Substitutions in a minibinder against D,D-heptose 1,7-bisphosphate phosphatase

A tryptophan sits midway along a helix of the target, bacterial D,D-heptose 1,7-bisphosphate phosphatase. That helix and a neighboring strand form most of the site faced by a 70-residue minibinder. However plausible they seem, the structures and binding effects described here are computed predictions, and none has been measured.

Target sequence: MFEDADGTYGHGRPAVFLDRDGVLNVDHGFVSTPERWEWVCDAPAAVAELNALGYLVVVATNQSGIGRGHFSEKDFAGITAWMRERLADHGATVDAVYHCPHHPTEAIGAYRRDCECRKPRPGMLLAAIADLGIDASASYLIGDSGRDIEAAEAAGVTGLHFEGGSLLAFVRENVPRPPL

Starting binder sequence: MSEEDLRLAERAARAYVERLRKRYPQVLEYEPVMEGKRYMLYEVTLKDGRRPIFVAISVRDGRVVSIFAY

Predicted structure:
């Protein structure tokens, strides 16, 4: 970390981390195809709002359905590309997507492990912070479960618990303007 | 996707993978694996059986508008 010319250190970029299931899409379980995708109310508009505020938007999602054999890495990549295309139709973008395909006991083969990336562990958030130069202390996570909040806290990110309804309304009420 | 959009996506994927190979010599091959309405998904295979990288190339209005890797 370098001290800049005015005696302060440079700061990373503010971000909002989003869970997928229960935050962007309704959690119907193992959602891996467009036919099973249902947007949480106003979710695309909420992402556009976060874009307009100047936040990096990063999806961090547990996807043990991959490790359990319910769908594949290719299926996940496909639904993710589809989701991003739908977001773009609403003028919205996500900057990165991180997923954890593991499960410590119920996954198959190499996917069965006690990994660092499965929430409530912070591994996906820490990876994004390092990869994108994120300022964790200026950043938020929106999640629908306690393990999301626990992962955020472990990464130095403020966790915001979403309980349903309009994601756009939630963002406007709870996510401040980022520092300049 | 139109034939021209597919050629544009392939050109972008090739350029992306060539840049990736310069930084990561374990990159072996890539191939298209799924066609969406306005994107093509490529699977990038790595040495030693490591998990592949997926690259989505999005095309709109005759232009590549996004290259997104997982």
């Amino acid at each position: 970390m370098f001290e800049d010319a005015d005696g302060t250190y440079g700061h990373g970029r503010p971000a909002v981390f989003l869970d997928r299931d229960g935050v962007l899409n309704v959690d119907h379980g193992f959602v891996s195809t467009p036919e099973r995708w249902e947007w949480v109310c106003d979710a695309p508009a909420a992402v556009a709002e976060l874009n307009a505020l100047g936040y990096l938007v990063v999806v961090a999602t547990n996807q043990s359905g991959i490790g359990r054999g319910h769908f594949s890495e290719k299926d996940f990549a496909g639904i993710t590309a589809w989701m991003r295309e739908r977001l773009a139709d609403h003028g919205a973008t996500v900057d990165a997507v991180y997923h954890c395909p593991h499960h410590p006991t119920e996954a198959i083969g190499a996917y069965r492990r006690d990994c660092e990336c499965r929430k409530p562990r912070p591994g996906m958030l820490l990876a994004a912070i390092a990869d994108l130069g994120i300022d964790a202390s200026a950043s938020y996570l929106i999640g629908d479960s306690g393990r999301d909040i626990e992962a955020a806290e472990a990464a130095g990110v403020t966790g915001l618990h979403f309980e349903g309804g309009s994601l756009l309304a939630f963002v406007r009420e709870n996510v401040p303007r980022p520092p300049l | 996707m139109s034939e021209e959009d597919l050629r544009l996506a392939e050109r972008a994927a090739r350029a992306y993978v060539e840049r990736l190979r310069k930084r990561y010599p374990q990159v072996l091959e890539y191939e298209p694996v799924m066609e969406g309405k306005r994107y093509m998904l490529y699977e990038v295979t790595l040495k030693d059986g490591r998990r592949p990288i997926f690259v989505a190339i999005s095309v709109r209005d005759g232009r590549v508008v996004s290259i997104f890797a997982y």

The starting binder lays its four-stranded sheet against the helix. Binder Y39 contacts the tryptophan, target W82, along with target A81 and E85, while binder L41, F54 and Y70 gather around target A77. Binder arginines form salt bridges with target E73, E85 and D89. Every substitution is in the binder, and each mutant is compared with the incumbent, the best design up to that point.

1. Judged against the starting design, the A56E mutant's predicted hold on the target is firmer. Binder A56, on the third strand, only grazes target A81. Glutamate rests against that alanine and forms a salt bridge with target R84, so added reach and complementary charge probably both help. Binder R51 also gains a contact with target P101. A56E is carried forward.

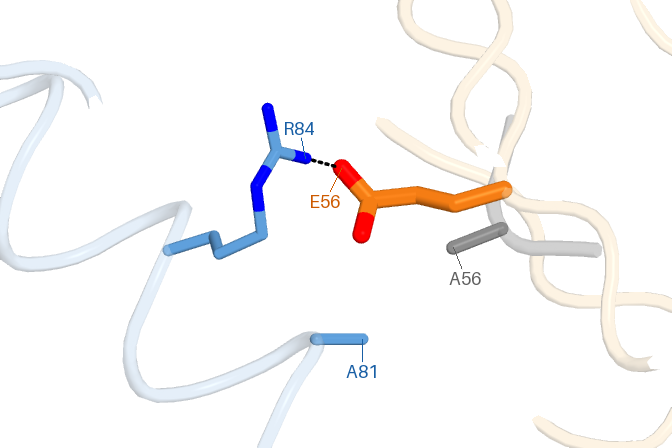
A56E beside target A81 and R84, with the old side chain in gray, the new one in orange and target residues in blue. Throughout, dashed lines are the polar contacts of just the one model drawn; the text follows the consensus of the predictions, so the two can differ.

2. For A69R, the computed result is much weaker binding. Neither alanine nor arginine makes a lasting target contact from this fourth-strand position, yet the binder shifts and its Y70 loses contact with target A77. The effect appears indirect, and the contacts do not reveal its cause. A69 stays.

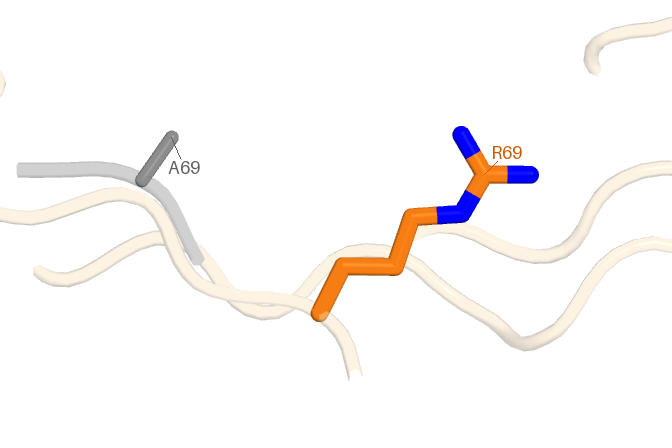
A69R, with the old binder superimposed on the new pose and no target residue near enough to draw.

3. What F54D is predicted to do to binding is weaken it greatly. Binder F54, on the third strand, lies across target E73, K74 and A77, whereas the mutant cannot be placed reliably on the target. Aspartate removes a broad nonpolar surface and would bring negative charge near target E73, either of which could contribute. F54 is retained.

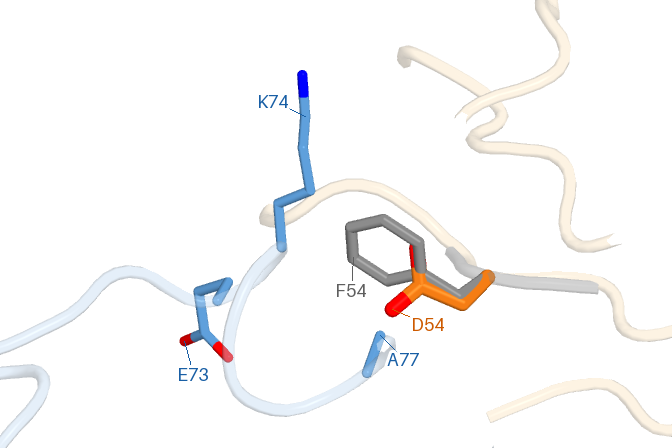
F54D, with the mutant overlaid on the earlier design's pose beside target E73, K74 and A77.

4. Relative to the incumbent, the M34Q mutant has a firmer modelled hold. Binder M34, on the first strand, rests on target G78. Glutamine keeps that contact and adds a hydrogen bond to the G78 backbone. Having no side chain, glycine leaves its backbone accessible, which plausibly suits a long partner with a polar tip. The incumbent becomes A56E+M34Q.

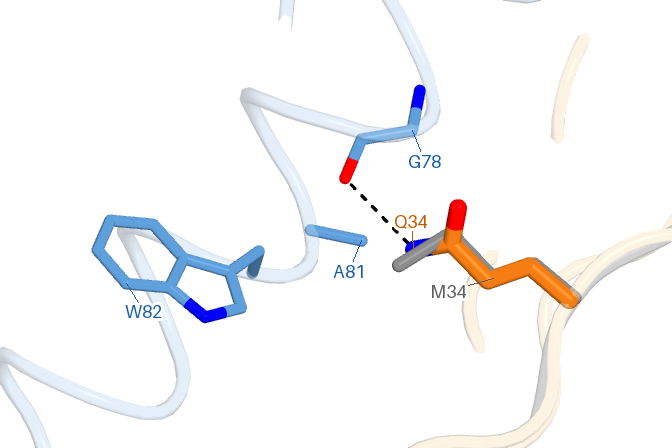
M34Q with target G78, A81 and W82.

5. Computed binding for Q34P is much weaker. Proline gives up both the hydrogen bond and the packing at target G78, and its constrained backbone may distort the strand. Binder K37 also loses its backbone hydrogen bond to target E85, and binder L41 its contact with target A81. Binder R38 gains a salt bridge with target E85 but approaches the like charge of target R86. Q34 stays.

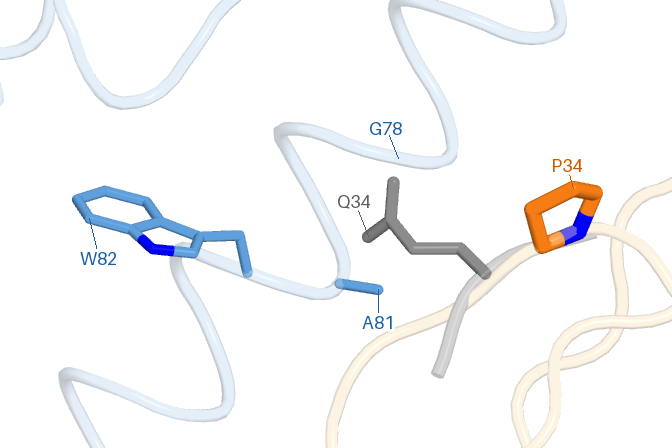
Q34P with target G78, A81 and W82.

6. The expected effect of F68W is to weaken binding. On the fourth strand, tryptophan touches the same target residues as phenylalanine: R84, D95, A96 and V97. The larger ring finds no new partner, and binder R38 moves near target R86. That repulsion may contribute, but the local contacts do not explain the loss. The incumbent stands.

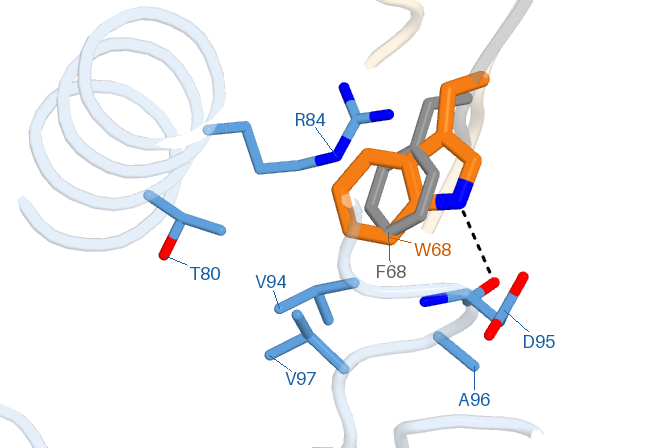
F68W with target T80, R84 and V94 through V97.

7. Against the incumbent, the F68A mutant's predicted hold is neither appreciably firmer nor looser. Alanine gives up the ring's packing and merely brushes target R84, while binder Y70 loses a hydrogen bond to the backbone of target A77. The phenylalanine therefore seems to contribute less than its contacts suggest. With no gain from the change, F68 remains.

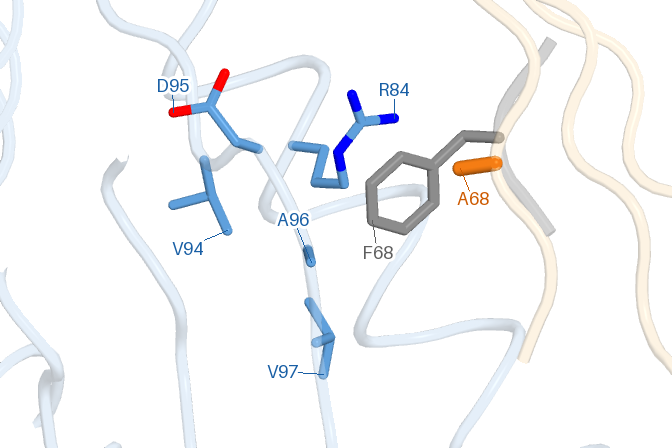
F68A with target R84 and V94 through V97.

8. For Y70D, computed binding is much weaker. Binder Y70, at the end of the fourth strand, lies against target A77 and T80 and hydrogen-bonds to the A77 backbone. Aspartate only skims target E73 and Y111. The binder shifts, parting its L41 from target A81 and its F68 from target R84 and D95, although its V65 now meets target R84. A short, charged group probably suits this largely nonpolar patch poorly. Y70D is discarded.

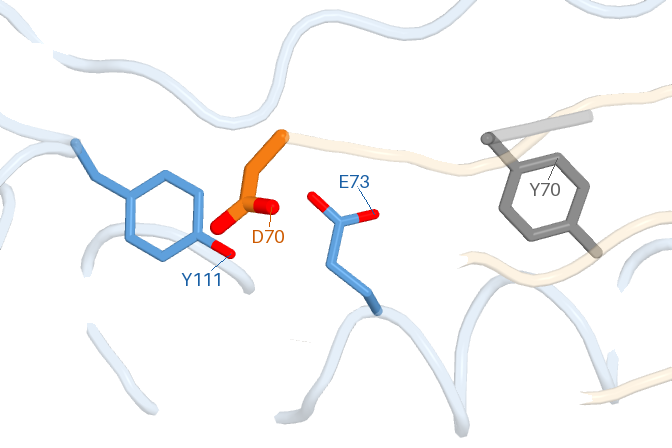
Y70D near target E73 and Y111, with the old binder superimposed on the new pose.

9. What F54I does to modelled binding is weaken it sharply. Isoleucine still meets target K74 and A77 but no longer reaches target E73. The salt bridge from binder E43 to target K74 disappears, as do binder Q34's packing and binder Y70's hydrogen bond, and a new pairing of binder R38 with target E85 does not compensate. Taken with F54D, this suggests that the flat ring matters beyond its nonpolar character. F54 stays.

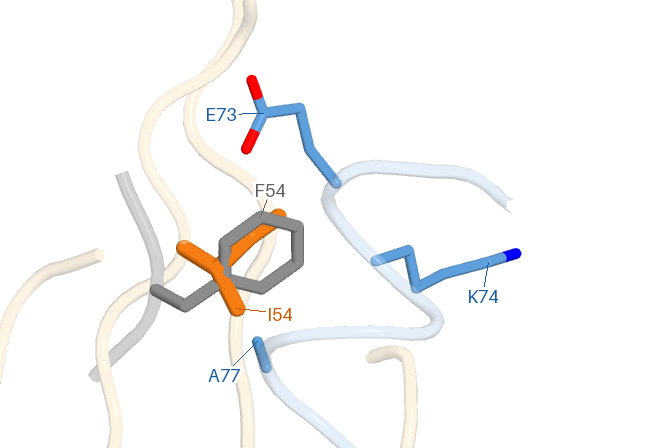
F54I with target E73, K74 and A77.

10. Compared with the incumbent, the V33D mutant's predicted hold is looser. Binder V33, on the first strand, scarcely reaches target K74, whereas aspartate forms a salt bridge with it. However, neighboring binder Q34 leaves target G78 to hydrogen-bond with the target K74 backbone, and binder L41 loses target A81. The rearrangement apparently costs more than the salt bridge and an added contact between binder Y39 and target W82 return. V33 is kept.

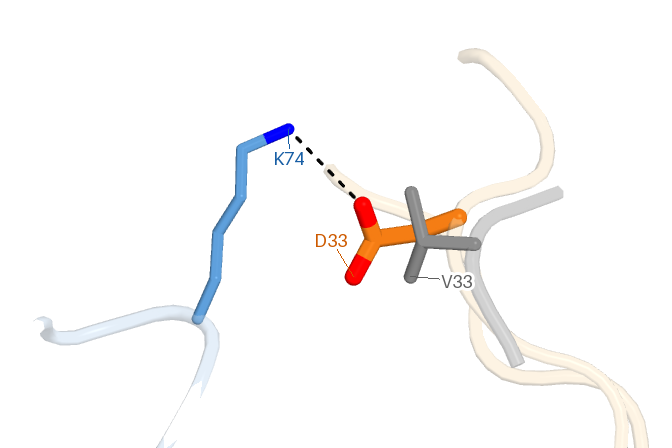
V33D with target K74.

11. For S58V, computed binding is essentially unaltered. Neither serine nor valine engages the target consistently from this third-strand position, so exchanging a hydroxyl for nonpolar bulk presumably has little bearing on the interface. The incumbent keeps S58.

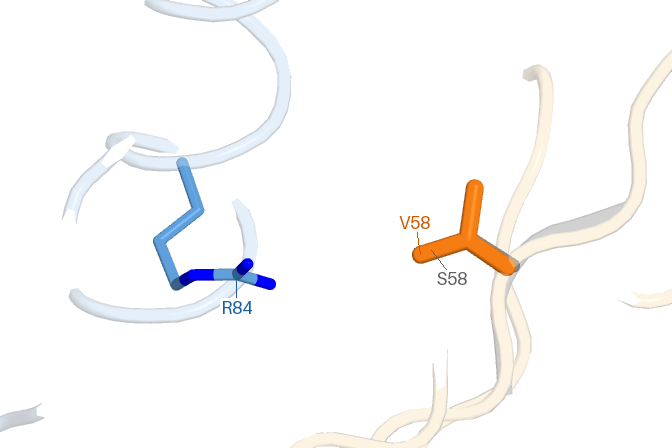
S58V with target R84.

12. The predicted effect of Q34S is to weaken binding. Serine loses glutamine's packing and hydrogen bond at target G78, although binder Y70 gains a hydrogen bond to the backbone of target A81. Methionine has length and serine has polarity, but glutamine combines them, which may be why it outperforms both. Q34 stays.

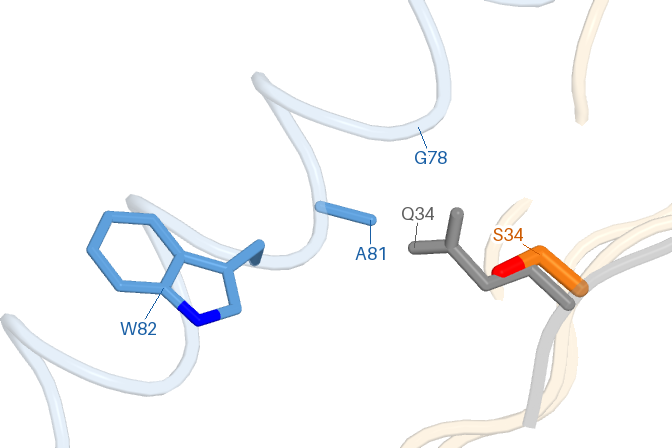
Q34S with target G78, A81 and W82.

13. Judged against the incumbent, the L41R mutant's modelled hold is far looser. Binder L41, on the second strand, sits on target A77 and A81, and with arginine no dependable bound arrangement emerges. The two alanines likely offer neither room for the longer side chain nor a partner for its charge. L41 is retained.

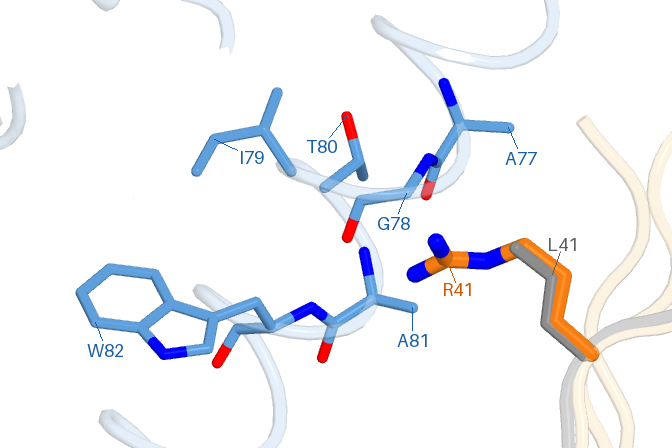
L41R, with the mutant overlaid on the earlier design's pose beside target A77 through W82.

14. For Y70I, the computed result is tighter binding. Isoleucine forfeits tyrosine's hydrogen bond to the target A77 backbone, but keeps contact with target A77 and T80 and adds target F76 and A81. Together with Y70D, this suggests that close nonpolar fit is worth more here than a polar group. Y70I joins the incumbent.

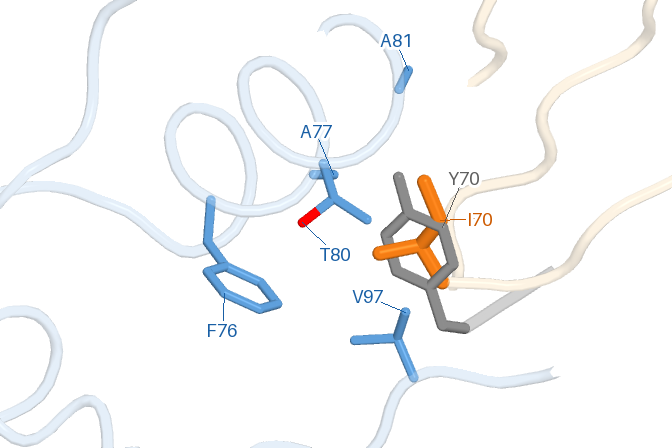
Y70I with target F76, A77, T80, A81 and V97.

15. What Y16W is expected to do to binding is leave it much as it is. Position 16 lies on the binder's first helix, where neither aromatic side chain maintains contact with the target, so the larger ring probably has nothing to engage. Y16 stays.

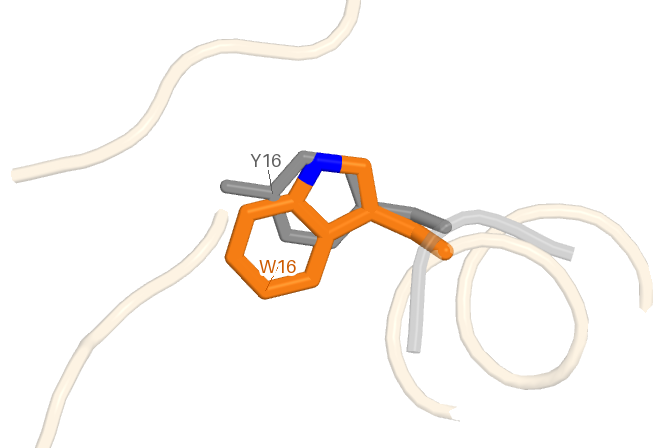
Y16W, with no target residue near enough to draw.

16. Against the incumbent that now carries I70, the S58V mutant's predicted hold is again about the same. As before, neither side chain has a persistent target partner, and the change at binder position 70 does not appear to alter this tolerance. S58 remains.

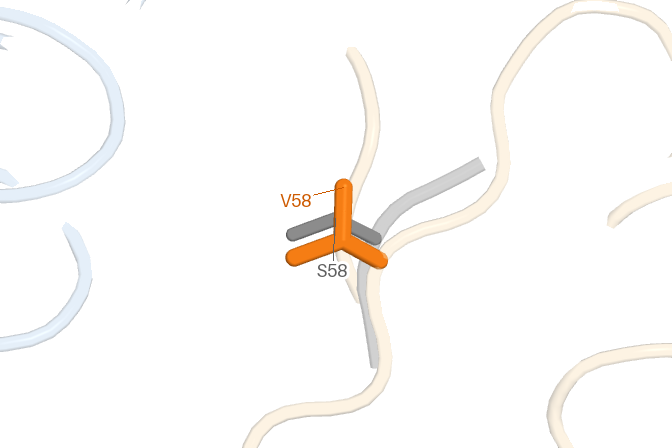
S58V, with no target residue near enough to draw.

The best design overall is A56E+M34Q+Y70I. Its predicted binding is far better than that of the starting design, and its interface is modelled with confidence.

Final binder sequence: MSEEDLRLAERAARAYVERLRKRYPQVLEYEPVQEGKRYMLYEVTLKDGRRPIFVEISVRDGRVVSIFAI

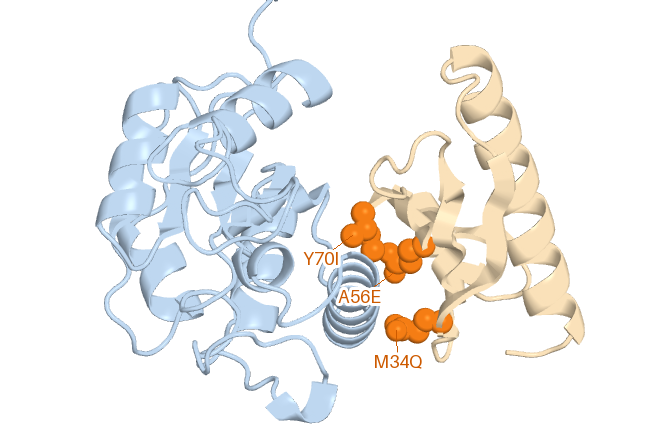
The final complex, with the target in pale blue, the binder in pale orange and side chains that differ from the start as orange spheres.

The predictions favor a nonpolar center fitted over target A77 and A81: leucine at binder position 41, a phenylalanine ring at 54 and isoleucine at 70. Around it they favor polar side chains with enough reach, namely glutamine at binder position 34 for the backbone of target G78 and glutamate at 56 for target R84. The final model also places binder Y39 on target W82 and pairs binder R38, E43 and R51 with target D89, K74 and E73, respectively, although no substitution tests these directly. Binder positions 16 and 58 tolerate the changes tried, and 68 accepts alanine.

In the binder, the predictions disfavor charge at the nonpolar center, isoleucine in place of the ring at 54, proline or serine at 34, tryptophan at 68 and arginine at 69. They also count against adding a salt bridge that displaces neighboring contacts, as aspartate at 33 appears to do.